The surface this binder covers is built around an exposed β-strand, with helices and loops on either side. It belongs to a DUF4262 domain-containing protein from Pseudonocardia.

Target sequence: MCAMCASESYEQVVADLAETVREHGWAVRVVYGTGRRPPWAYTVGLGSSGLPELVVTGLPAERAVDLLNDVAEHVLDAGVAPRPGERAAAALEYVEVAEPDAHLVHAVALYGEGRRAVQVVWADEAGRWPWDPAAGGVQPVLGPRSPDAPPLT

Starting binder, a 70-residue minibinder: HYYELPPLEDVRRARRLGEKFFRENPKSIEDGQEFRVILDNGDEFYPRYLLEDGKLVEILVSEAVYPLPR

The predicted pose of the binder on its target:
């Protein structure tokens, strides 16, 4: 069967996304990694509540989905946007995404340009953050670290 | 009523189908263009084509996942 019959309208894809976001509150889009690019994921739907979308990079799909769903649920329950530099947990820190429209293609398709996004930056099991020179670049950080963030050590 | 991630083999199948579609239609695809791929089991993936100077550099495959019921 030809699964690439997808010259079908992109408008229908966006409409299906909108309906699903309405039904479930938000969706997570997973962009699978390649040999050249780490994976990333982001939420679509938090913008309807006036909140930034959430982004994570460098995690395998299952971990990324679990993390974003947990954070999205928490942020919606609190009704307060994550603040850049804030530690959501001992190993999680928020960073404002500098060019969100370049990374959140389906959020742009659904809501238009200009939506905010906040990345959930994680420290690895050794407590190493991606800003550590020894971290190796596996977690791209999509904006400058907040000057309000606590010291890494 | 909840969504589970597909096996990695299905992601690879979607990427392979995206590669085939590009080979068969190289002049019809623009940089950054995204298509929908629906596998036989109904799973939907979205290959996005990245081109430089008209040559395929990479196919980024994505998928939408929804929160599990509380």
């Amino acid at each position: 069967m030809c699964a690439m019959c997808a010259s079908e309208s992109y408008e229908q894809v966006v409409a299906d996304l909108a309906e699903t976001v309405r039904e479930h509150g938000w969706a997570v889009r997973v962009v699978y990694g390649t040999g050249r690019r780490p994976p990333w994921a982001y939420t679509v739907g938090l913008g309807s509540s006036g909140l930034p979308e959430l982004v994570v990079t460098g995690l395998p799909a299952e971990r990324a989905v679990d993390l974003l769903n947990d954070v999205a649920e928490h942020v919606l329950d609190a009704g307060v946007a994550p603040r850049p530099g804030e530690r959501a947990a001992a190993a999680l820190e928020y960073v404002e995404v500098a060019e969100p429209d370049a990374h959140l293609v389906h959020a742009v398709a659904l809501y238009g340009e200009g939506r905010r996004a906040v990345q959930v930056v994680w420290a690895d099991e050794a407590g190493r953050w991606p800003w550590d020179p020894a971290a190796g670049g596996v977690q791209p950080v999509l904006g400058p670290r907040s000057p309000d963030a606590p010291p890494l050590t | 009523h909840y969504y589970e991630l597909p096996p990695l083999e299905d992601v690879r199948r979607a990427r392979r189908l995206g590669e085939k579609f590009f080979r068969e239609n190289p002049k019809s695809i623009e940089d950054g263009q995204e298509f929908r791929v629906i596998l036989d089991n109904g799973d939907e993936f979205y290959p996005r084509y990245l081109l430089e100077d008209g040559k395929l550099v990479e196919i980024l495959v994505s998928e939408a996942v929804y929160p599990l019921p509380r």

The binder's third strand runs along target residues V28 to Y32, pairing backbone to backbone. Nearby lie the target's charged R29 and R37, and its H24, W26 and H106. Each trial mutates the current lead, which at first is the starting binder. All structures and changes in binding here come from computation, not experiment.

## Trial 1: F45L and S62D

What happens with F45L in the binder's second strand and S62D in its third? Predicted binding is sharply reduced, and the variant has no reliable pose. Binder S62 had hydrogen-bonded to target R29 and rested against V31, while binder F45 only grazed target Y32. Aspartate might seem a natural partner for arginine, but it is costly to bury. Either mutation could be responsible.

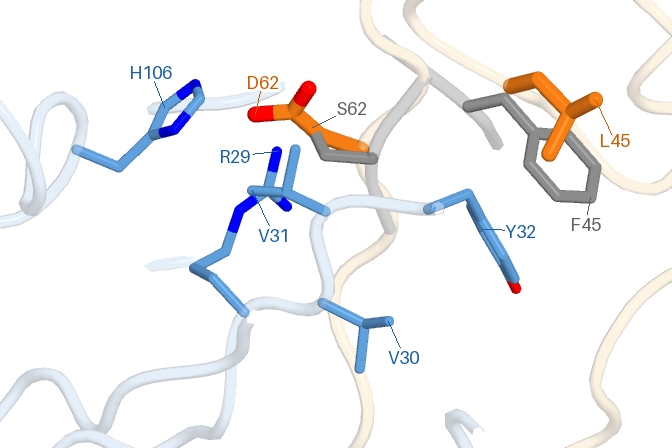
S62D and F45L near target R29, V31 and Y32, with old side chains in gray, new ones in orange and target residues in blue. The close-ups each come from a single predicted structure, whose polar contacts are dashed; the text counts only contacts that most of the models share.

## Trial 2: L17K, E34R and L60Y

How does the binder take L17K, E34R and L60Y together? They are expected to reduce affinity greatly, leaving no dependable pose. Binder E34, in a loop, had a salt bridge to target R29 and a hydrogen bond to H106, so arginine there plausibly turns attraction into repulsion. Binder L17 and L60 had little or no target contact, though their mutations may contribute.

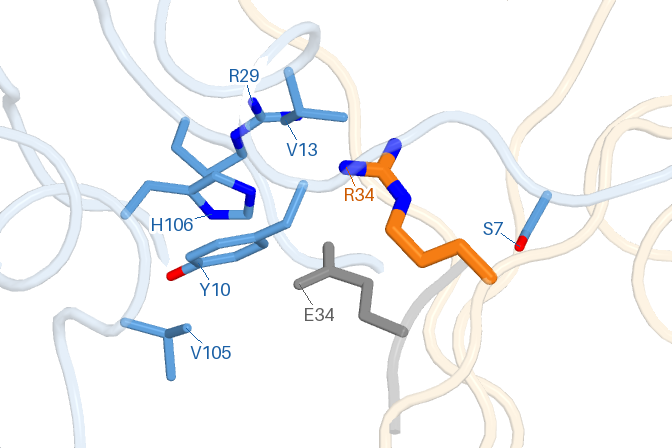
E34R with target R29, V105 and H106.

## Trial 3: E58L and P67G

What about E58L in the third strand, with P67G in the tail? Predicted binding drops steeply, with no trustworthy pose. Leucine cannot replace binder E58's salt bridge to target R37 or its hydrogen bond to T34. Glycine removes the proline ring that lay against target H24 and W26. Both losses could matter.

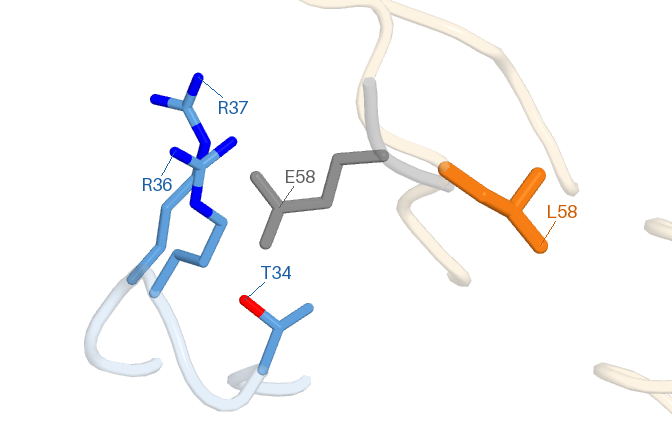
E58L near target T34, R36 and R37, with the variant laid onto the earlier design's pose.

## Trial 4: Y46F

Does Y46F, which removes a hydroxyl from the second strand, make a difference? Predicted binding is essentially unchanged. The tyrosine leaned on target V13, and the phenylalanine leans on target R29. The hydroxyl appears dispensable, and the lead keeps Y46.

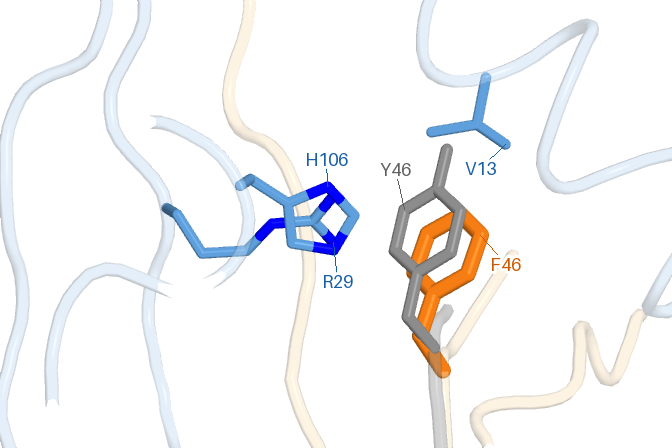
Y46F with target V13, R29 and H106.

## Trial 5: D40Y and L60I

What do D40Y and L60I bring? The pair is expected to reduce affinity. In its loop, binder Y40 gains contact with target M1. In the third strand, however, I60 loses leucine's light touch on target T34 and W40, and binder E58 stops packing against target R37. Isoleucine's branching may fit this spot poorly, but its effect is not isolated.

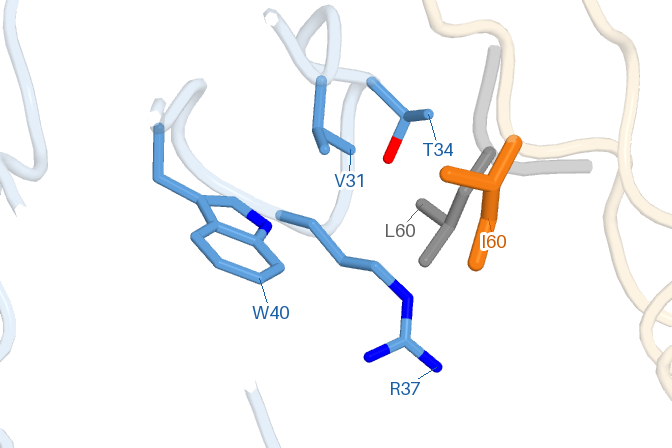
L60I with target V31, T34, R37 and W40.

## Trial 6: F21Y and A64N

And F21Y in the helix, with A64N in the third strand? Predicted binding is improved, and this becomes the current lead. Either ring at binder position 21 sits against target M4. N64 brushes target V28 and R29, as alanine did, and just reaches target L17, while binder E63 settles against target Y32. These small shifts do not clearly explain the gain.

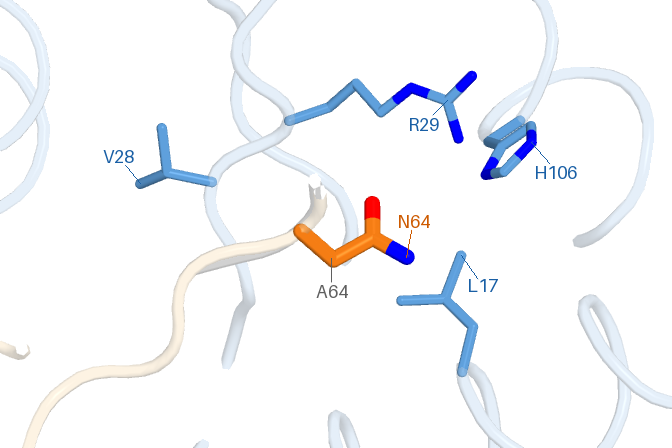
A64N with target L17, V28, R29 and H106.

## Trial 7: V11F, D40K and L60K

What follows from V11F, D40K and L60K? Predicted binding is greatly reduced, and no convincing pose emerges. Binder V11, in the helix, had nestled against target Y32, and binder L60 against target W40; binder D40 only skimmed target M1. Phenylalanine may crowd the Y32 contact, but the three effects cannot be separated.

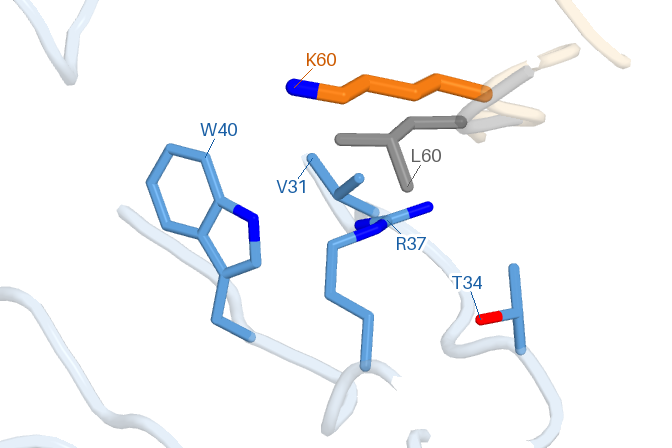
L60K with target V31, T34, R37 and W40.

## Trial 8: L17E and N64F

Where do L17E and N64F leave the design? Expected affinity stays about level, so neither is kept. Binder position 17 remains clear of the target. F64 presses against target L17, R29 and H106, but binder Y46 loses its contact with R29. The new ring may simply trade one contact for another.

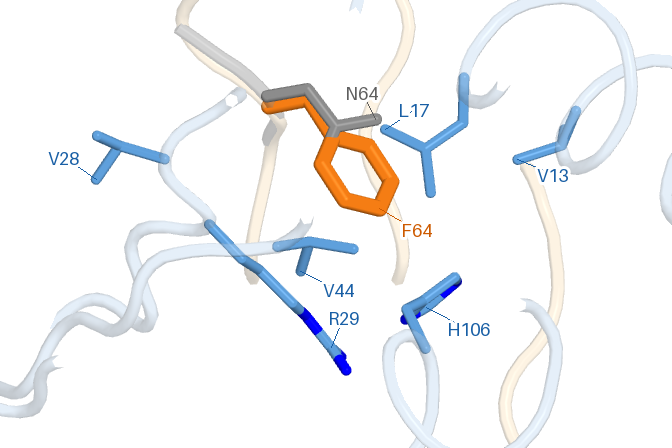
N64F with target L17, V28, R29 and H106.

## Trial 9: V61Y and Y66E

How do V61Y and Y66E fare? They are expected to reduce affinity substantially. Binder position 61 keeps its backbone hydrogen bond to target Y32. Just past the third strand, binder Y66 had covered target T20 and A27, whereas glutamate lies against H24. That shift or the added bulk at 61 could be the cost.

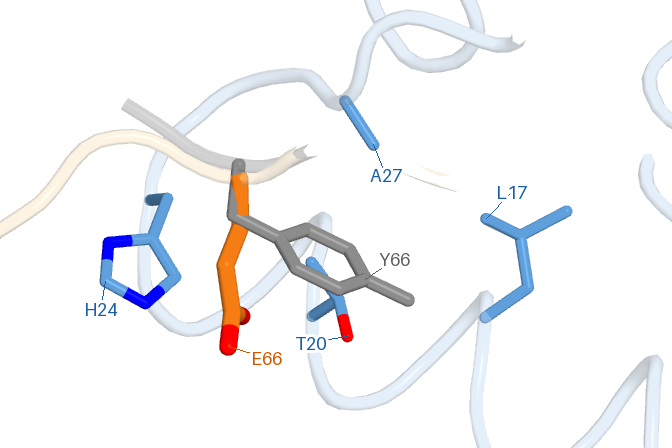
Y66E with target L17, T20, H24 and A27.

## Trial 10: P6V and Y46E

What is the effect of P6V with Y46E? Predicted binding falls heavily, with no reliable pose. Binder P6, in the opening loop, was only just in reach of target Y32, while binder Y46 lay against target V13 and R29. Since phenylalanine was tolerated at 46, losing the ring is a reasonable suspect, although proline may also help shape its loop.

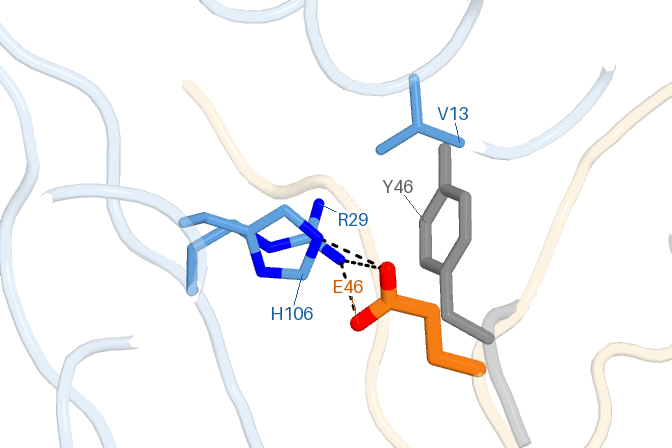
Y46E with target V13, R29 and H106.

## Trial 11: S62A

What does S62A do by itself? Predicted binding hardly moves, and S62 stays. Alanine gives up the hydrogen bond to target R29 but still fits against R29 and V31. Elsewhere, binder F35 slips off target M4, and binder E63 no longer packs on target Y32. Given the earlier aspartate variant, a small, uncharged side chain may matter more here than the hydrogen bond.

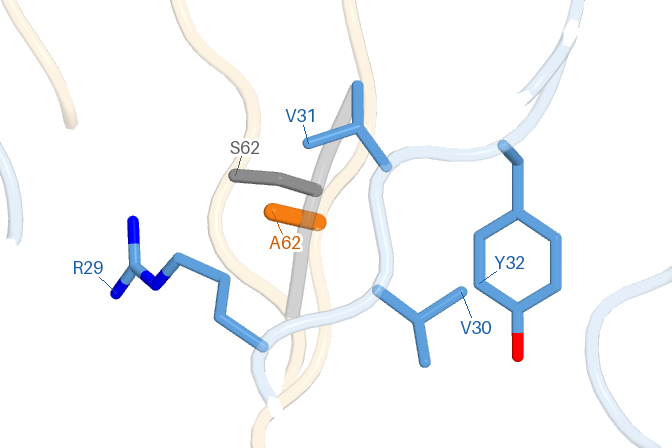
S62A with target R29, V30, V31 and Y32.

## Trial 12: Y2H and V61M

Do Y2H and V61M shift anything? Predicted binding is about the same, and the lead stands. Binder position 2 has no lasting target contact, and M61 retains the backbone bond to target Y32, which needs no particular side chain. Binder Y3 picks up target H24 as binder Y46 lets go of target R29.

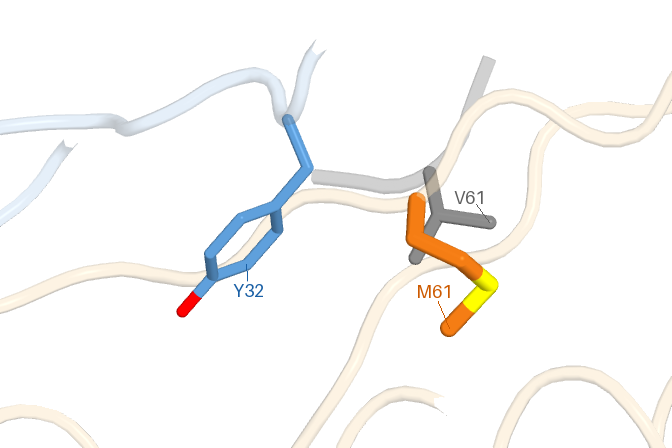
V61M beside target Y32.

## Trial 13: Y2F, L50I and Y66D

What comes of Y2F, L50I and Y66D? Expected affinity is little changed, so none carries forward. Binder F2 grazes target D66, and binder I50 loses a faint contact with target R37. The new aspartate at binder position 66 leaves target A27 but hydrogen-bonds to T20, perhaps compensating for the missing ring. An acid here therefore cannot, in itself, explain trial 9.

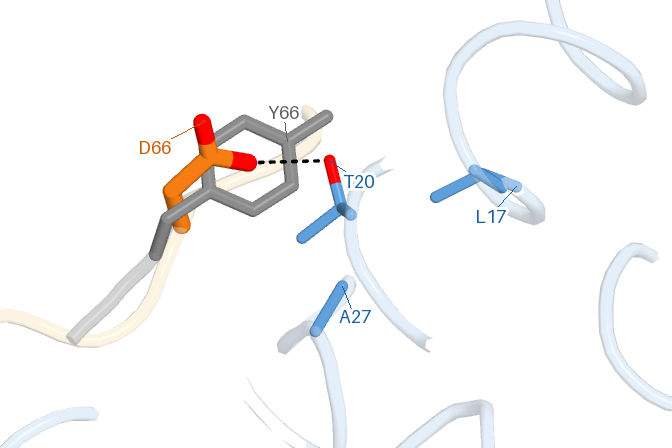
Y66D with target L17, T20 and A27.

## Trial 14: L39M and E58R

How does the interface respond to L39M and E58R? Predicted binding is strongly reduced. Binder position 39, in the first strand, has no steady target contact either way. R58 gives up the bonds to target T34 and R37 and puts a positive charge beside R37, and binder Y46 and S62 stop packing against target R29. Losing the acid is the likely cause, consistent with trial 3.

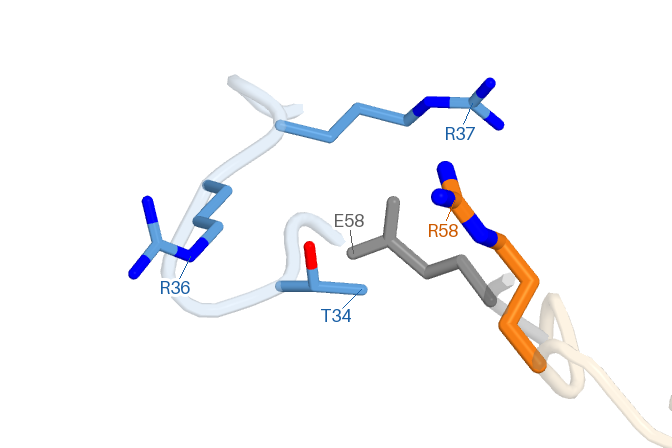
E58R with target T34, R36 and R37.

## Trial 15: R15N, G18A and Y21F

What about R15N, G18A and Y21F, all in the binder's helix? Together they are expected to enhance affinity, and all three join the current lead. N15 drops a slight contact with target G33 and T34, A18 just reaches target M4, and the restored F21 stays against M4. Farther away, binder H1 gains hydrogen bonds to target E62 and D66, and binder E58 meets target R36. Alanine generally steadies a helix better than glycine, which may be part of the benefit.

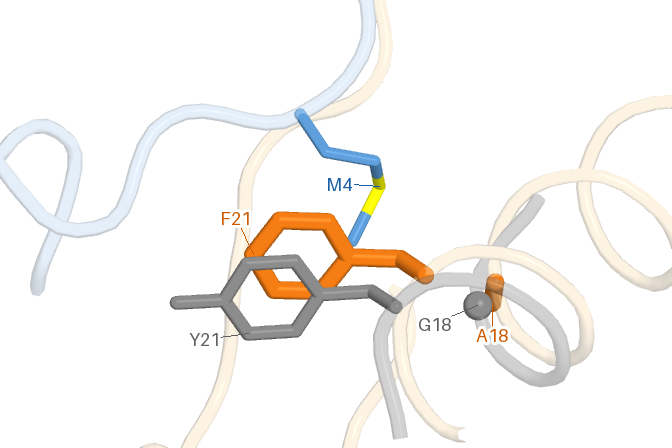
Y21F and G18A beside target M4.

## Trial 16: E63V

What does E63V do in the middle of the third strand? Predicted binding is improved, and the current lead takes on V63. Valine keeps the backbone bond to target V30 and the packing against Y32, but loses glutamate's hydrogen bond to Y32; binder H1 also loses its bond to target D66. Valine favors strands and suits nonpolar neighbors, which probably outweighs those losses.

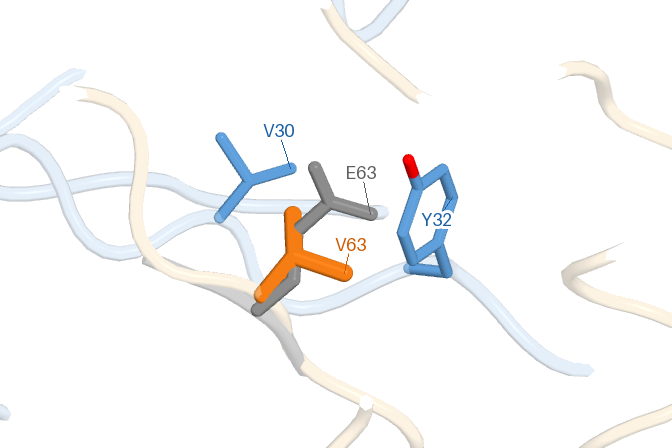
E63V with target V30 and Y32.

## Trial 17: V37A and L60R

How do V37A and L60R compare with the lead? Predicted binding is roughly unchanged, and neither is adopted. In the first strand, binder A37 loses valine's contact with target M4. Binder R60 still lies against target W40, but brings like charge near R37, and binder E58 loses its hydrogen bond to target T34. The contacts do not explain why this costs so little, but it cautions against blaming trial 7 on positive charge at 60.

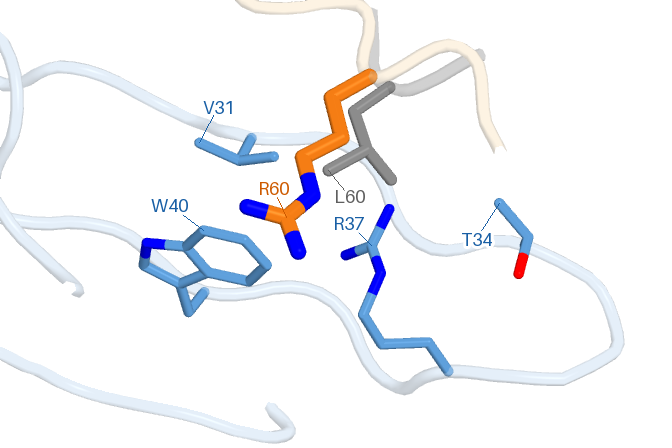
L60R with target V31, T34, R37 and W40.

## Trial 18: L5W, V65M and P67H

What results from L5W, V65M and P67H? Expected affinity is much reduced. Binder W5 touches target A61, E62 and V65, as leucine did, and binder M65 keeps its backbone bond to target V28 and its contact with target V65. Binder H67 leaves target H24 for N69 and a hydrogen bond to E73, while binder Y66 loses target L17. With most contacts intact the cause is unclear, though two larger side chains may crowd target V65.

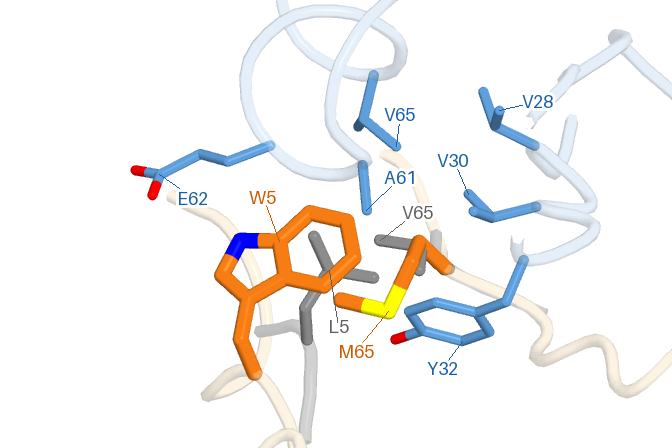
L5W and V65M with target V28, A61, E62 and V65.

## Trial 19: H1S and P67R

What do H1S and P67R do at the two ends of the binder? They are expected to enhance affinity, and both are kept. Binder H1 had only skimmed target T20, whereas S1 rests on target N69 and hydrogen-bonds to E73. Binder R67 keeps proline's contact with target W26, reaches N69, and adds hydrogen bonding to H24 that involves the backbone. Unlike proline, arginine can donate hydrogen bonds, which may help, though the gain belongs to the pair.

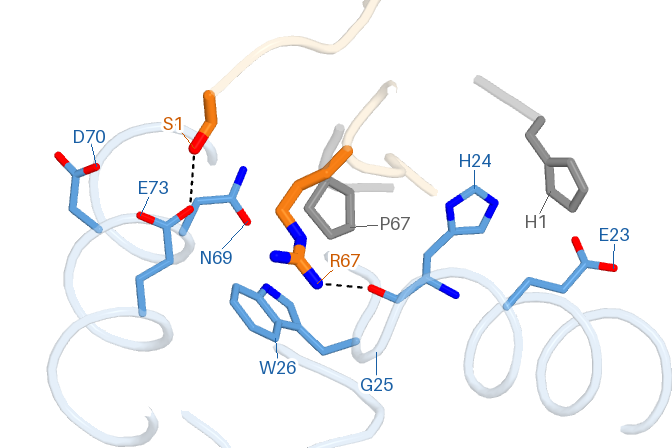
P67R and H1S with target H24, W26, N69 and E73.

## What the target wants

The design from trial 19 is the best overall, with a confidently modelled interface and predicted binding far better than at the start. It carries H1S, R15N, G18A, E63V, A64N and P67R.

Final sequence: SYYELPPLEDVRRANRLAEKFFRENPKSIEDGQEFRVILDNGDEFYPRYLLEDGKLVEILVSVNVYRLPR

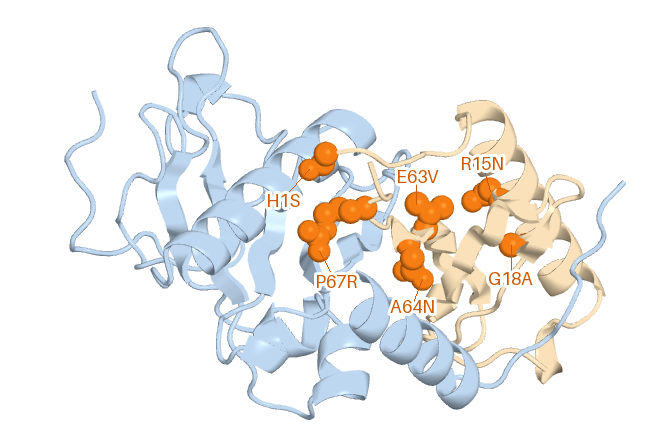
The final complex, with the target in pale blue, the binder in pale orange and side chains that differ from the start as orange spheres.

The predictions favor a binder strand whose positions 61, 63 and 65 pair with the backbone of target Y32, V30 and V28. Valine at 63 is the one gain traced to a single mutation. Binder position 62 appears to want a small, neutral side chain, and 46 an aromatic ring near target V13 and R29.

Around that strand, the predictions favor acids at binder positions 34 and 58, facing target R29 and R37. The best design also sets binder F21, F35 and V37 against target M4, binder L60 against target W40, and binder R36 against the target's acidic E8 and D16. At the ends, S1 and R67 are favored together, reaching target E73 and H24 respectively.

The changes to avoid are removing or reversing those two acids, putting an acid at 46 or 62, and adding bulk at binder positions 5, 11 and 65. Each came with a large predicted loss, though always alongside other mutations, so these warnings remain inferences.